# Nanobody variants against a bacterial plasmid stabilization system protein

A phenylalanine projecting from a helix is the landmark of the site examined here, on a bacterial plasmid stabilization system protein. The rest of the site mixes aliphatic side chains with aspartates and arginines.

Target sequence: MRRVRVRKIARTEISAAFDWYLERSPAAARQFLDAVDEVITAIEDSPLRHPIIRGRLRRVLVRRFPYAVYYKVYSSTISVIGVIHGHRHPDTWLERAQ

Starting nanobody (VHH) sequence: EVQLVESGGGLVQPGGSLRLSCAASGFIFFVRYMSWVRQAPGKGLEWIGRIVNEKLLNYNPSLKSLVTISRDNSKNTLYLQMNSLRAEDTATYYCARDKPGSDSSGFYDLDYWGQGTTVTVSS

Co-folded model of the target and the binder:
């Protein structure tokens, strides 16, 4: 079984998105964290289910939110490397694909 | 493996203060909401409150003025500050993790529990 590790940049991105939703709706902010946790749980359960989009990088959409979770799978770990808004420039995550 | 380890319990005199800590490991702490629960000797479980972060807290209304819940995500640690302690606050205090997607603030939606730390308020 692989362990999930959330990289610092991804933690920062989750926190920034949470703060943005919190200023608009505390309910939306909670729903966002629940949705992110749901994705991370799904990745941990079935890390290879989602197709590779570039290099070793895989992507899962966050339910009901315009965000995607980006991750890589290694022999003993799963590295969550980004939680990024769908309208962000592709370079935001392409540099992390390697 | 999920682990929750409470500490900071002990003997304290009435009117005193105490801060309990809960060290979390084995899961992604900062995305999970966390609860404190207590059980006085011979009594049922009493939910104290829940924290998502410092901006999103829910307390048991009957305990709201007596306790403060906080967390430090950089240390994966949950805290319970208790002030003006009384004999009836004698209990085992548990740190617990809330289930994802729960819309309840009760202890029924808690999926992992620590072993507890005992607080005794006595002269």
């Amino acid at each position: 079984m692989r362990r999930v590790r959330v990289r610092k940049i991804a933690r920062t991105e989750i926190s920034a998105a949470f703060d943005w939703y919190l200023e608009r709706s505390p309910a939306a902010a909670r729903q966002f964290l629940d949705a992110v946790d749901e994705v991370i749980t799904a990745i941990e359960d079935s890390p290879l289910r989602h197709p590779i989009i570039r290099g070793r990088l895989r992507r899962v959409l966050v339910r009901r939110f315009p965000y995607a979770v980006y991750y890589k799978v290694y022999s003993s770990t799963i590295s969550v490397i980004g939680v990024i808004h769908g309208h962000r420039h592709p370079d935001t995550w392409l540099e992390r694909a390697q | 493996e999920v682990q929750l380890v409470e500490s900071g319990g002990g003997l304290v005199q009435p009117g005193g203060s105490l801060r309990l800590s809960c060290a979390a490991s084995g899961f992604i702490f900062f995305v999970r909401y966390m609860s404190w629960v207590r059980q006085a000797p011979g009594k049922g479980l009493e939910w104290i409150g829940r924290i998502v972060n410092e901006k999103l807290l829910n307390y048991n209304p009957s305990l709201k003025s007596l306790v403060t819940i906080s967390r430090d995500n950089s240390k994966n640690t949950l805290y319970l500050q208790m002030n003006s302690l009384r004999a009836e606050d004698t209990a085992t205090y548990y740190c617990a993790r809330d289930k994802p997607g729960s819309d309840s603030s009760g202890f029924y939606d808690l999926d992992y529990w620590g072993q507890g730390t005992t607080v005794t308020v006595s002269s």

Every statement about binding rests on a prediction, with structures and outcomes alike computed rather than measured. Residues are numbered sequentially along each chain, without an antibody numbering scheme.

In the starting model, binder I28 and F30 of CDR1 cover target V6, R11, I14 and I40. Binder V31 and R32 rest against target D37, the arginine forming a salt bridge. In CDR2, binder V52, N53 and L56 gather around the landmark, target F18, while binder K55 pairs with target D19. Each candidate is made from, and compared with, the best design so far, called the template.

(1) V31W+V52D is predicted to diminish binding sharply. In the template the two valines lie against target D37 and F18, respectively, whereas the candidate cannot be placed reliably. Either a bulky indole in CDR1 or a carboxylate beside the target's aromatic ring could be responsible.

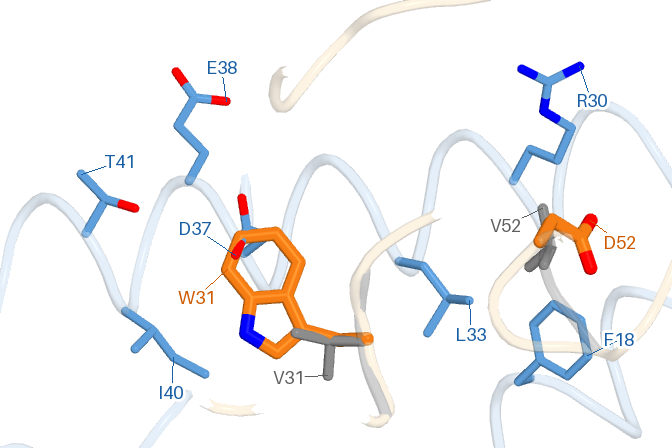
V31W+V52D is laid onto the template's pose near target F18 and D37, with old side chains gray, new ones orange and target residues blue. The close-ups each come from a single predicted structure, whose polar contacts are dashed; the text counts only contacts that most of the models share.

(2) V31H+V52W is also predicted to diminish binding greatly. Rings replace the compact side chains that meet target D37 and F18, and no dependable pose emerges. Crowding against the target helices is a reasonable inference, although the two changes cannot be judged separately.

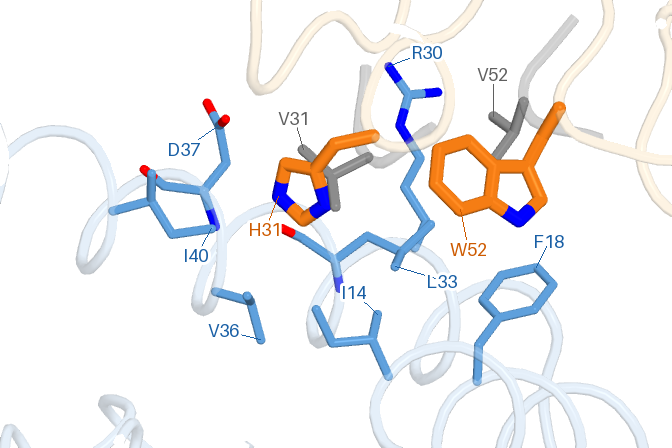
V31H+V52W is shown with target I14, F18, L33 and D37.

(3) With F30N+R32Y, predicted binding diminishes steeply. Binder F30 normally lies across target V6, R11 and I14, and binder R32 pairs with target D37. The candidate gives up both a broad nonpolar face and a positive charge, and either loss might explain why its position on the target is uncertain.

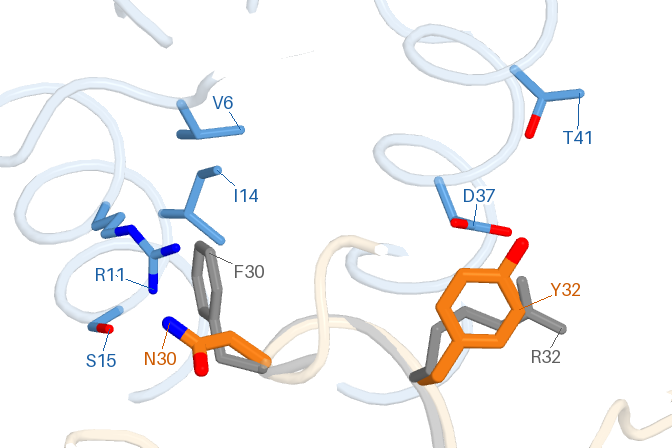
F30N+R32Y is overlaid on the template's pose beside target V6, R11, I14 and D37.

(4) V31N alone is predicted to diminish binding by a wide margin. The valine adjoins target D37, while the asparagine variant has no trustworthy placement. Because the two side chains are similar in size, the result suggests that a polar amide is unwelcome here despite the neighboring aspartate.

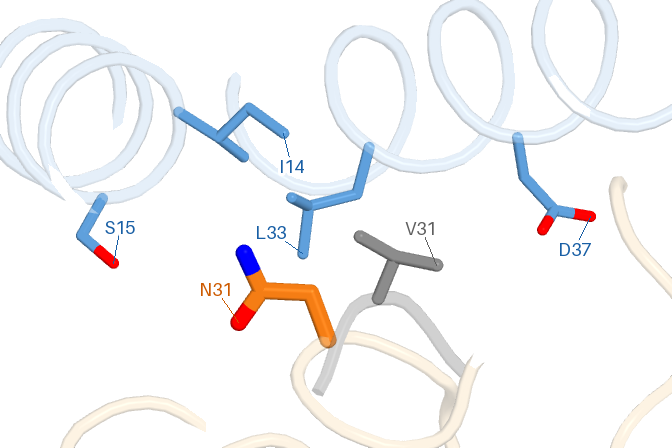
V31N appears with target I14, L33 and D37.

(5) V52L is predicted to diminish binding, though less severely than the preceding changes. Leucine keeps the hydrocarbon character of the valine that touches target F18, yet the pose becomes unreliable. This CDR2 position therefore seems sensitive to length and branching.

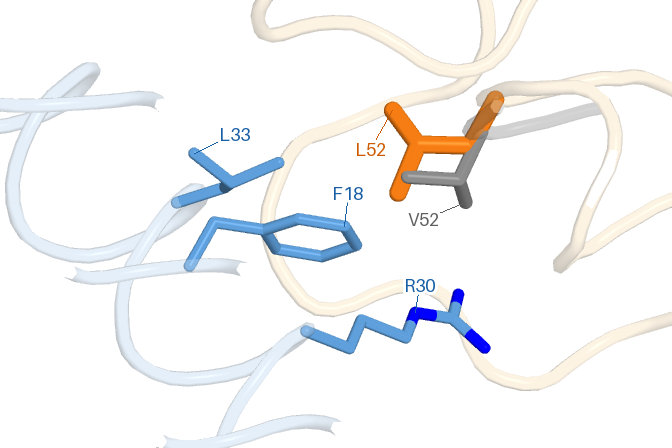
V52L is shown among target F18, R30 and L33.

(6) G26D is predicted to leave binding essentially unchanged. Neither glycine nor aspartate at this CDR1 position makes a lasting contact with the target, which is consistent with a location outside the interface. The starting design remains the template.

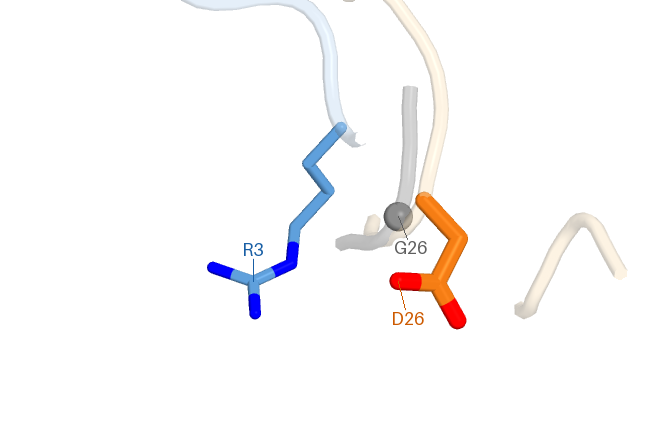
G26D is drawn with target R3.

(7) N53S is predicted to boost binding. Both asparagine and serine sit against target F18, so this CDR2 residue keeps the same partner. The shorter serine may fit more comfortably beside the ring while burying less polar surface. N53S is carried forward into the template.

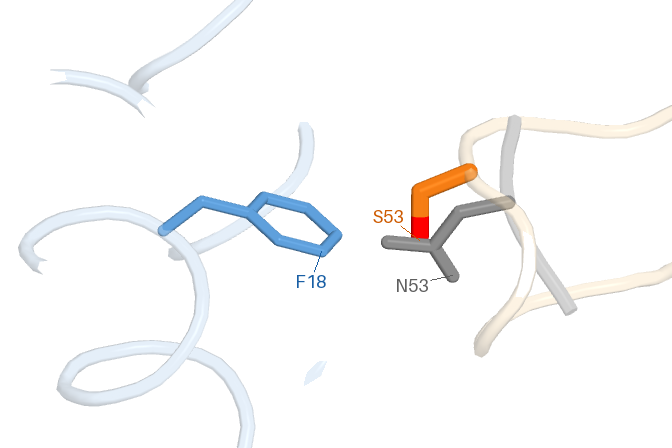
N53S is shown beside target F18.

(8) For V52S+G101R, binding is predicted to diminish greatly. In the template, binder V52 contacts target F18 and L33, and the backbone of binder G101 in CDR3 hydrogen-bonds to target D34. The candidate yields no credible pose. Serine may offer too little nonpolar surface, or arginine may disturb a loop shape that glycine allows.

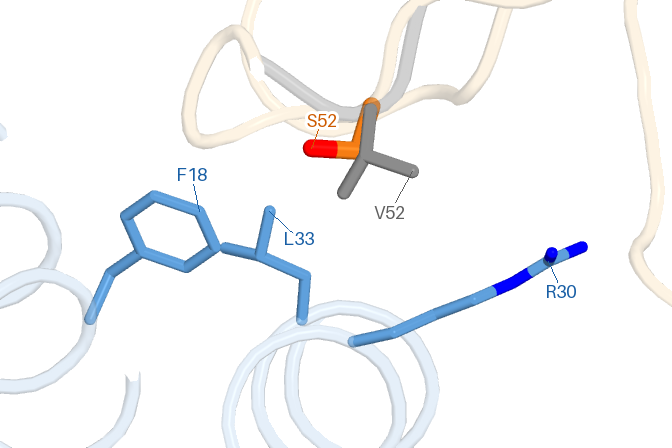
V52S is laid onto the template's pose near target F18, R30 and L33.

(9) F30W is predicted to diminish binding strongly. The binder's phenyl ring spans target V6 on a strand and target R11 and I14 on a helix, but with tryptophan the complex is poorly defined. Aromatic character alone appears insufficient, perhaps because the larger ring system does not fit this space.

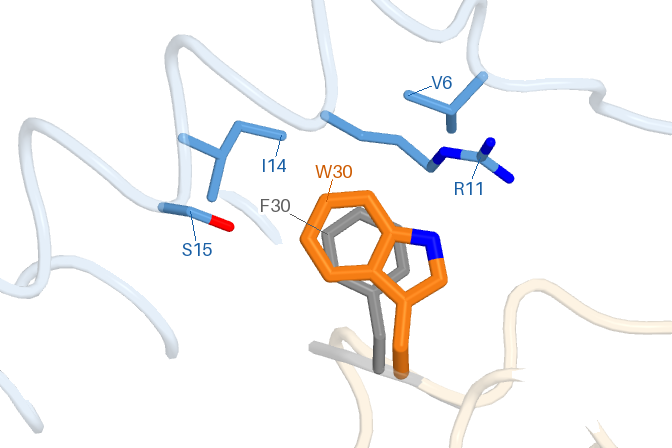
F30W is shown with target V6, R11 and I14.

(10) V31G is expected to diminish binding substantially. In the current template the valine only grazes target L33 and D37, yet removing its side chain leaves no reliable pose. Such light contacts do not explain so large an effect. Glycine may loosen CDR1 or leave a gap at the interface.

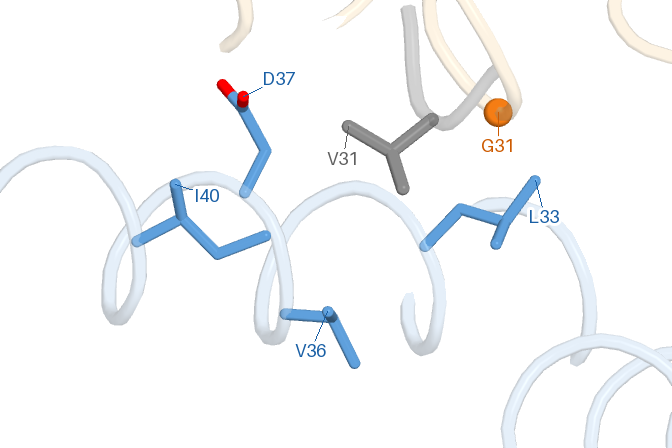
V31G is superimposed on the template's pose with target L33, V36, D37 and I40.

(11) F30W+R32S is predicted to diminish binding severely. It enlarges the ring facing target V6, R11 and I14 and removes the arginine paired with target D37, leaving the binder's placement in doubt. Since F30W alone is already very costly, the result says little about serine at binder position 32.

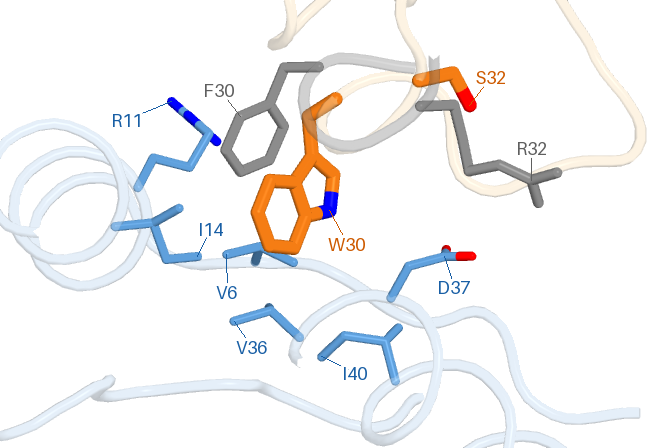
F30W+R32S appears with target V6, R11, I14 and D37.

(12) With V52E, binding is again predicted to diminish sharply. A charged side chain replaces the valine lying against target F18 and L33, and no secure pose results. Burying a carboxylate among these nonpolar residues is probably expensive, which would fit the milder penalty for uncharged leucine.

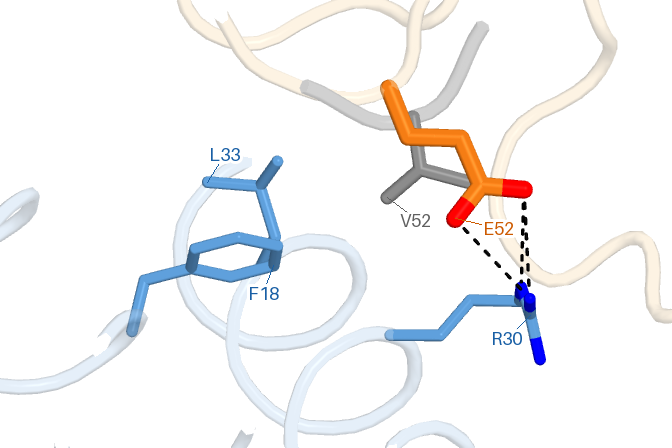
V52E is drawn with target F18, R30 and L33.

(13) V31L+D109A is predicted to boost binding. Where valine merely brushes target L33 and D37, leucine settles against target I14, V36 and D37. Binder position 109 in CDR3 has no persistent target contact before or after. The longer nonpolar reach of leucine is a plausible explanation, but neither change is tested alone. Both enter the template.

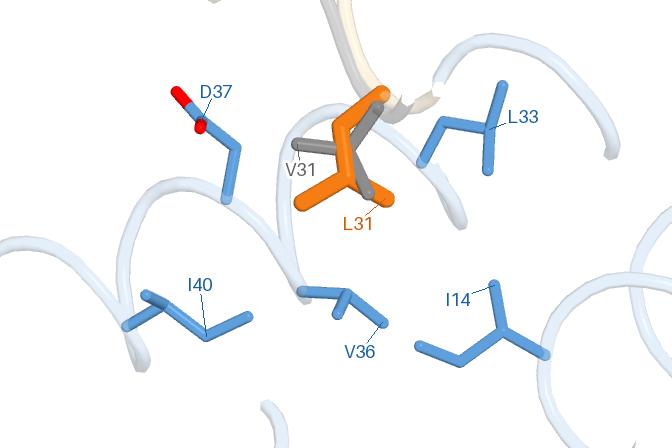
V31L is shown among target I14, L33, V36 and D37.

(14) R32W+S102M is predicted to diminish binding greatly. The salt bridge from binder R32 to target D37 gives way to a glancing tryptophan contact. In CDR3, methionine loses the faint contact that serine has with target R30. Binder I28 gains a contact with target I40, apparently without compensating, and the penalty cannot be assigned to either change individually.

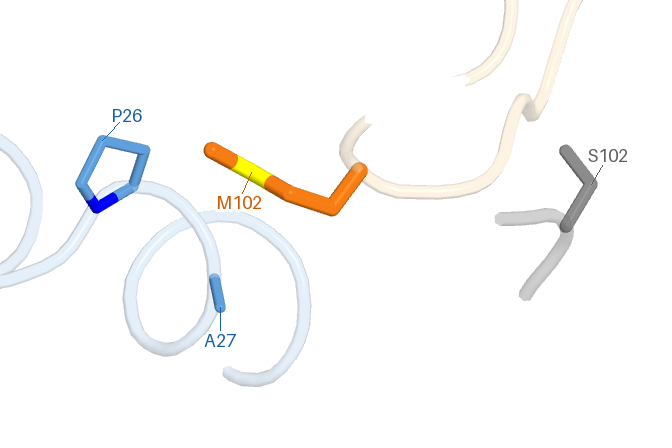
S102M is shown near target P26 and A27, with the template laid onto the candidate's pose.

(15) L57I is predicted to boost binding. Neither isomer at this CDR2 position touches the target consistently, so the effect is probably indirect. Binder Y33 gains hydrogen bonds to target D34 and the backbone of target R30, and binder V52 now also meets that arginine. Meanwhile, binder L31 loses contact with target V36, and binder R32 loses its salt bridge to target D37. The beta-branched isoleucine may shift how the loops sit, making this exchange favorable overall. The template now includes L57I.

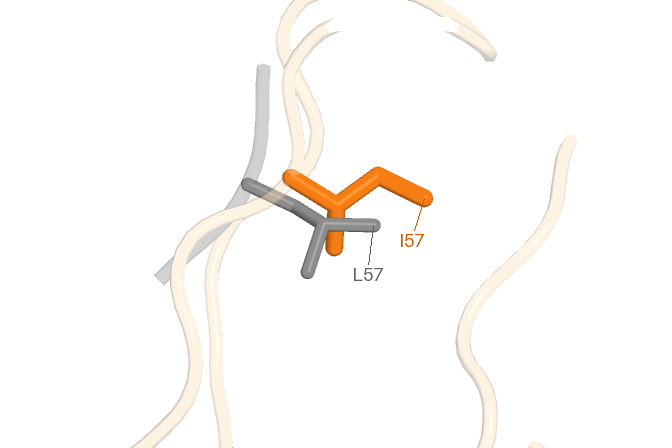
L57I is shown with no target residue near enough to be drawn.

(16) I28T is predicted to diminish binding. Isoleucine in CDR1 lies against the target strand residues V4 and V6, whereas threonine only skims target V6 and I40. Elsewhere, binder L31 regains target V36 and binder L56 loses target L22. The smaller, more polar side chain probably covers the strand's hydrophobic surface less well.

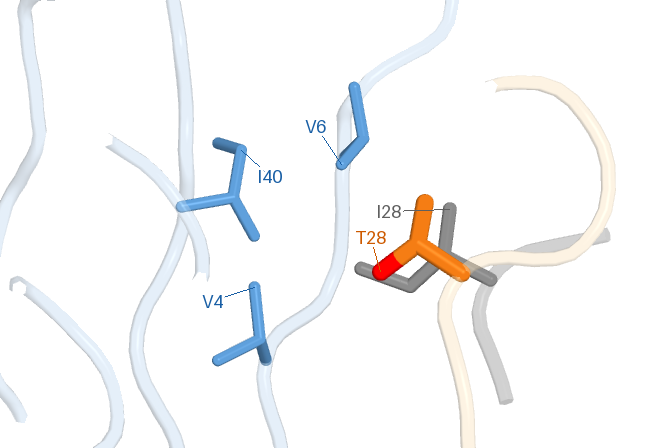
I28T appears beside target V4, V6 and I40.

(17) With S53V, predicted binding diminishes steeply. Valine still contacts target F18, as serine does, but binder V52 loses that ring and binder L56 parts from target L22. A branched side chain here may displace its CDR2 neighbors. Together with the advantage of serine over asparagine, this suggests that small size is what the position needs.

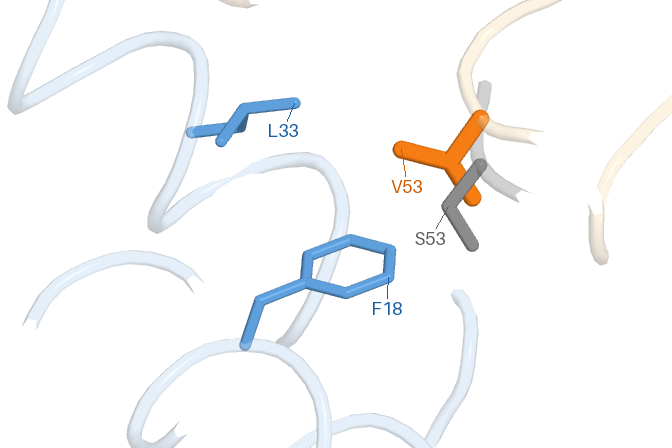
S53V is drawn with target F18 and L33.

(18) F107I+Y108D is predicted to boost binding. Two CDR3 aromatics become an aliphatic and an acidic residue, and neither position has a stable target contact before or after. The contacts do not explain the gain, nor can it be credited to one change. Both are kept.

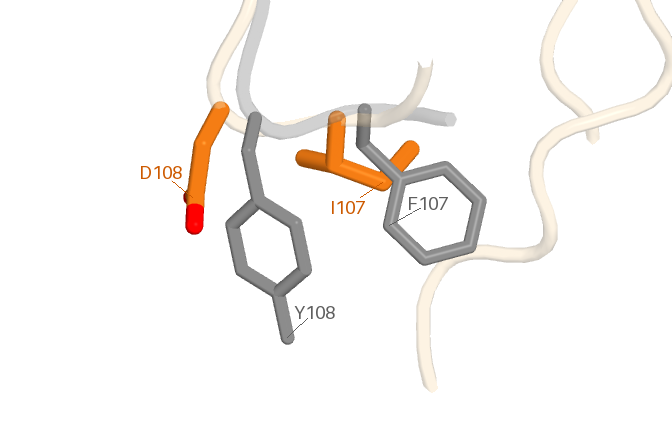
F107I+Y108D is shown with no target residue within drawing distance.

Candidate 18 is the best design overall. It combines V31L+N53S+L57I+F107I+Y108D+D109A, which together are predicted to boost binding greatly over the start, and its interface is modelled with confidence.

Final nanobody sequence: EVQLVESGGGLVQPGGSLRLSCAASGFIFFLRYMSWVRQAPGKGLEWIGRIVSEKLINYNPSLKSLVTISRDNSKNTLYLQMNSLRAEDTATYYCARDKPGSDSSGIDALDYWGQGTTVTVSS

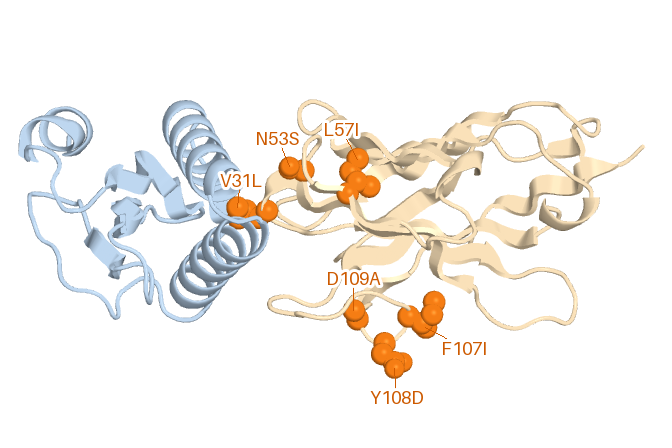
The whole final complex has the target in pale blue, the binder in pale orange and the side chains that differ from the start as orange spheres.

The predictions favor a binder that meets this target through CDR1 and CDR2, with closely sized nonpolar side chains. In CDR1, they favor isoleucine at position 28 against target V4 and V6, phenylalanine at 30 against target V6, R11 and I14, and an aliphatic residue at 31, where the final leucine meets target I14 and D37. In CDR2, they favor a compact valine at 52 and a small serine at 53, both against target F18.

Other contacts in the final model come from positions that are never varied. Binder Y33 hydrogen-bonds to target D34 and the backbone of target R30, binder K55 forms a salt bridge with target D19, and binder L56 covers target L22, P26 and R30. Binder R50 remains close to the like charge of target R30, at an unknown cost.

The predictions disfavor threonine at binder position 28, tryptophan at 30, asparagine or glycine at 31, longer or acidic side chains at 52, and valine at 53. Binder R32 is replaced only alongside other changes, and its salt bridge is absent from the final model, so its importance is unresolved. Away from the contact surface, the predictions favor isoleucine at binder position 57 and the pair F107I+Y108D, possibly because they help position the loops that meet the target.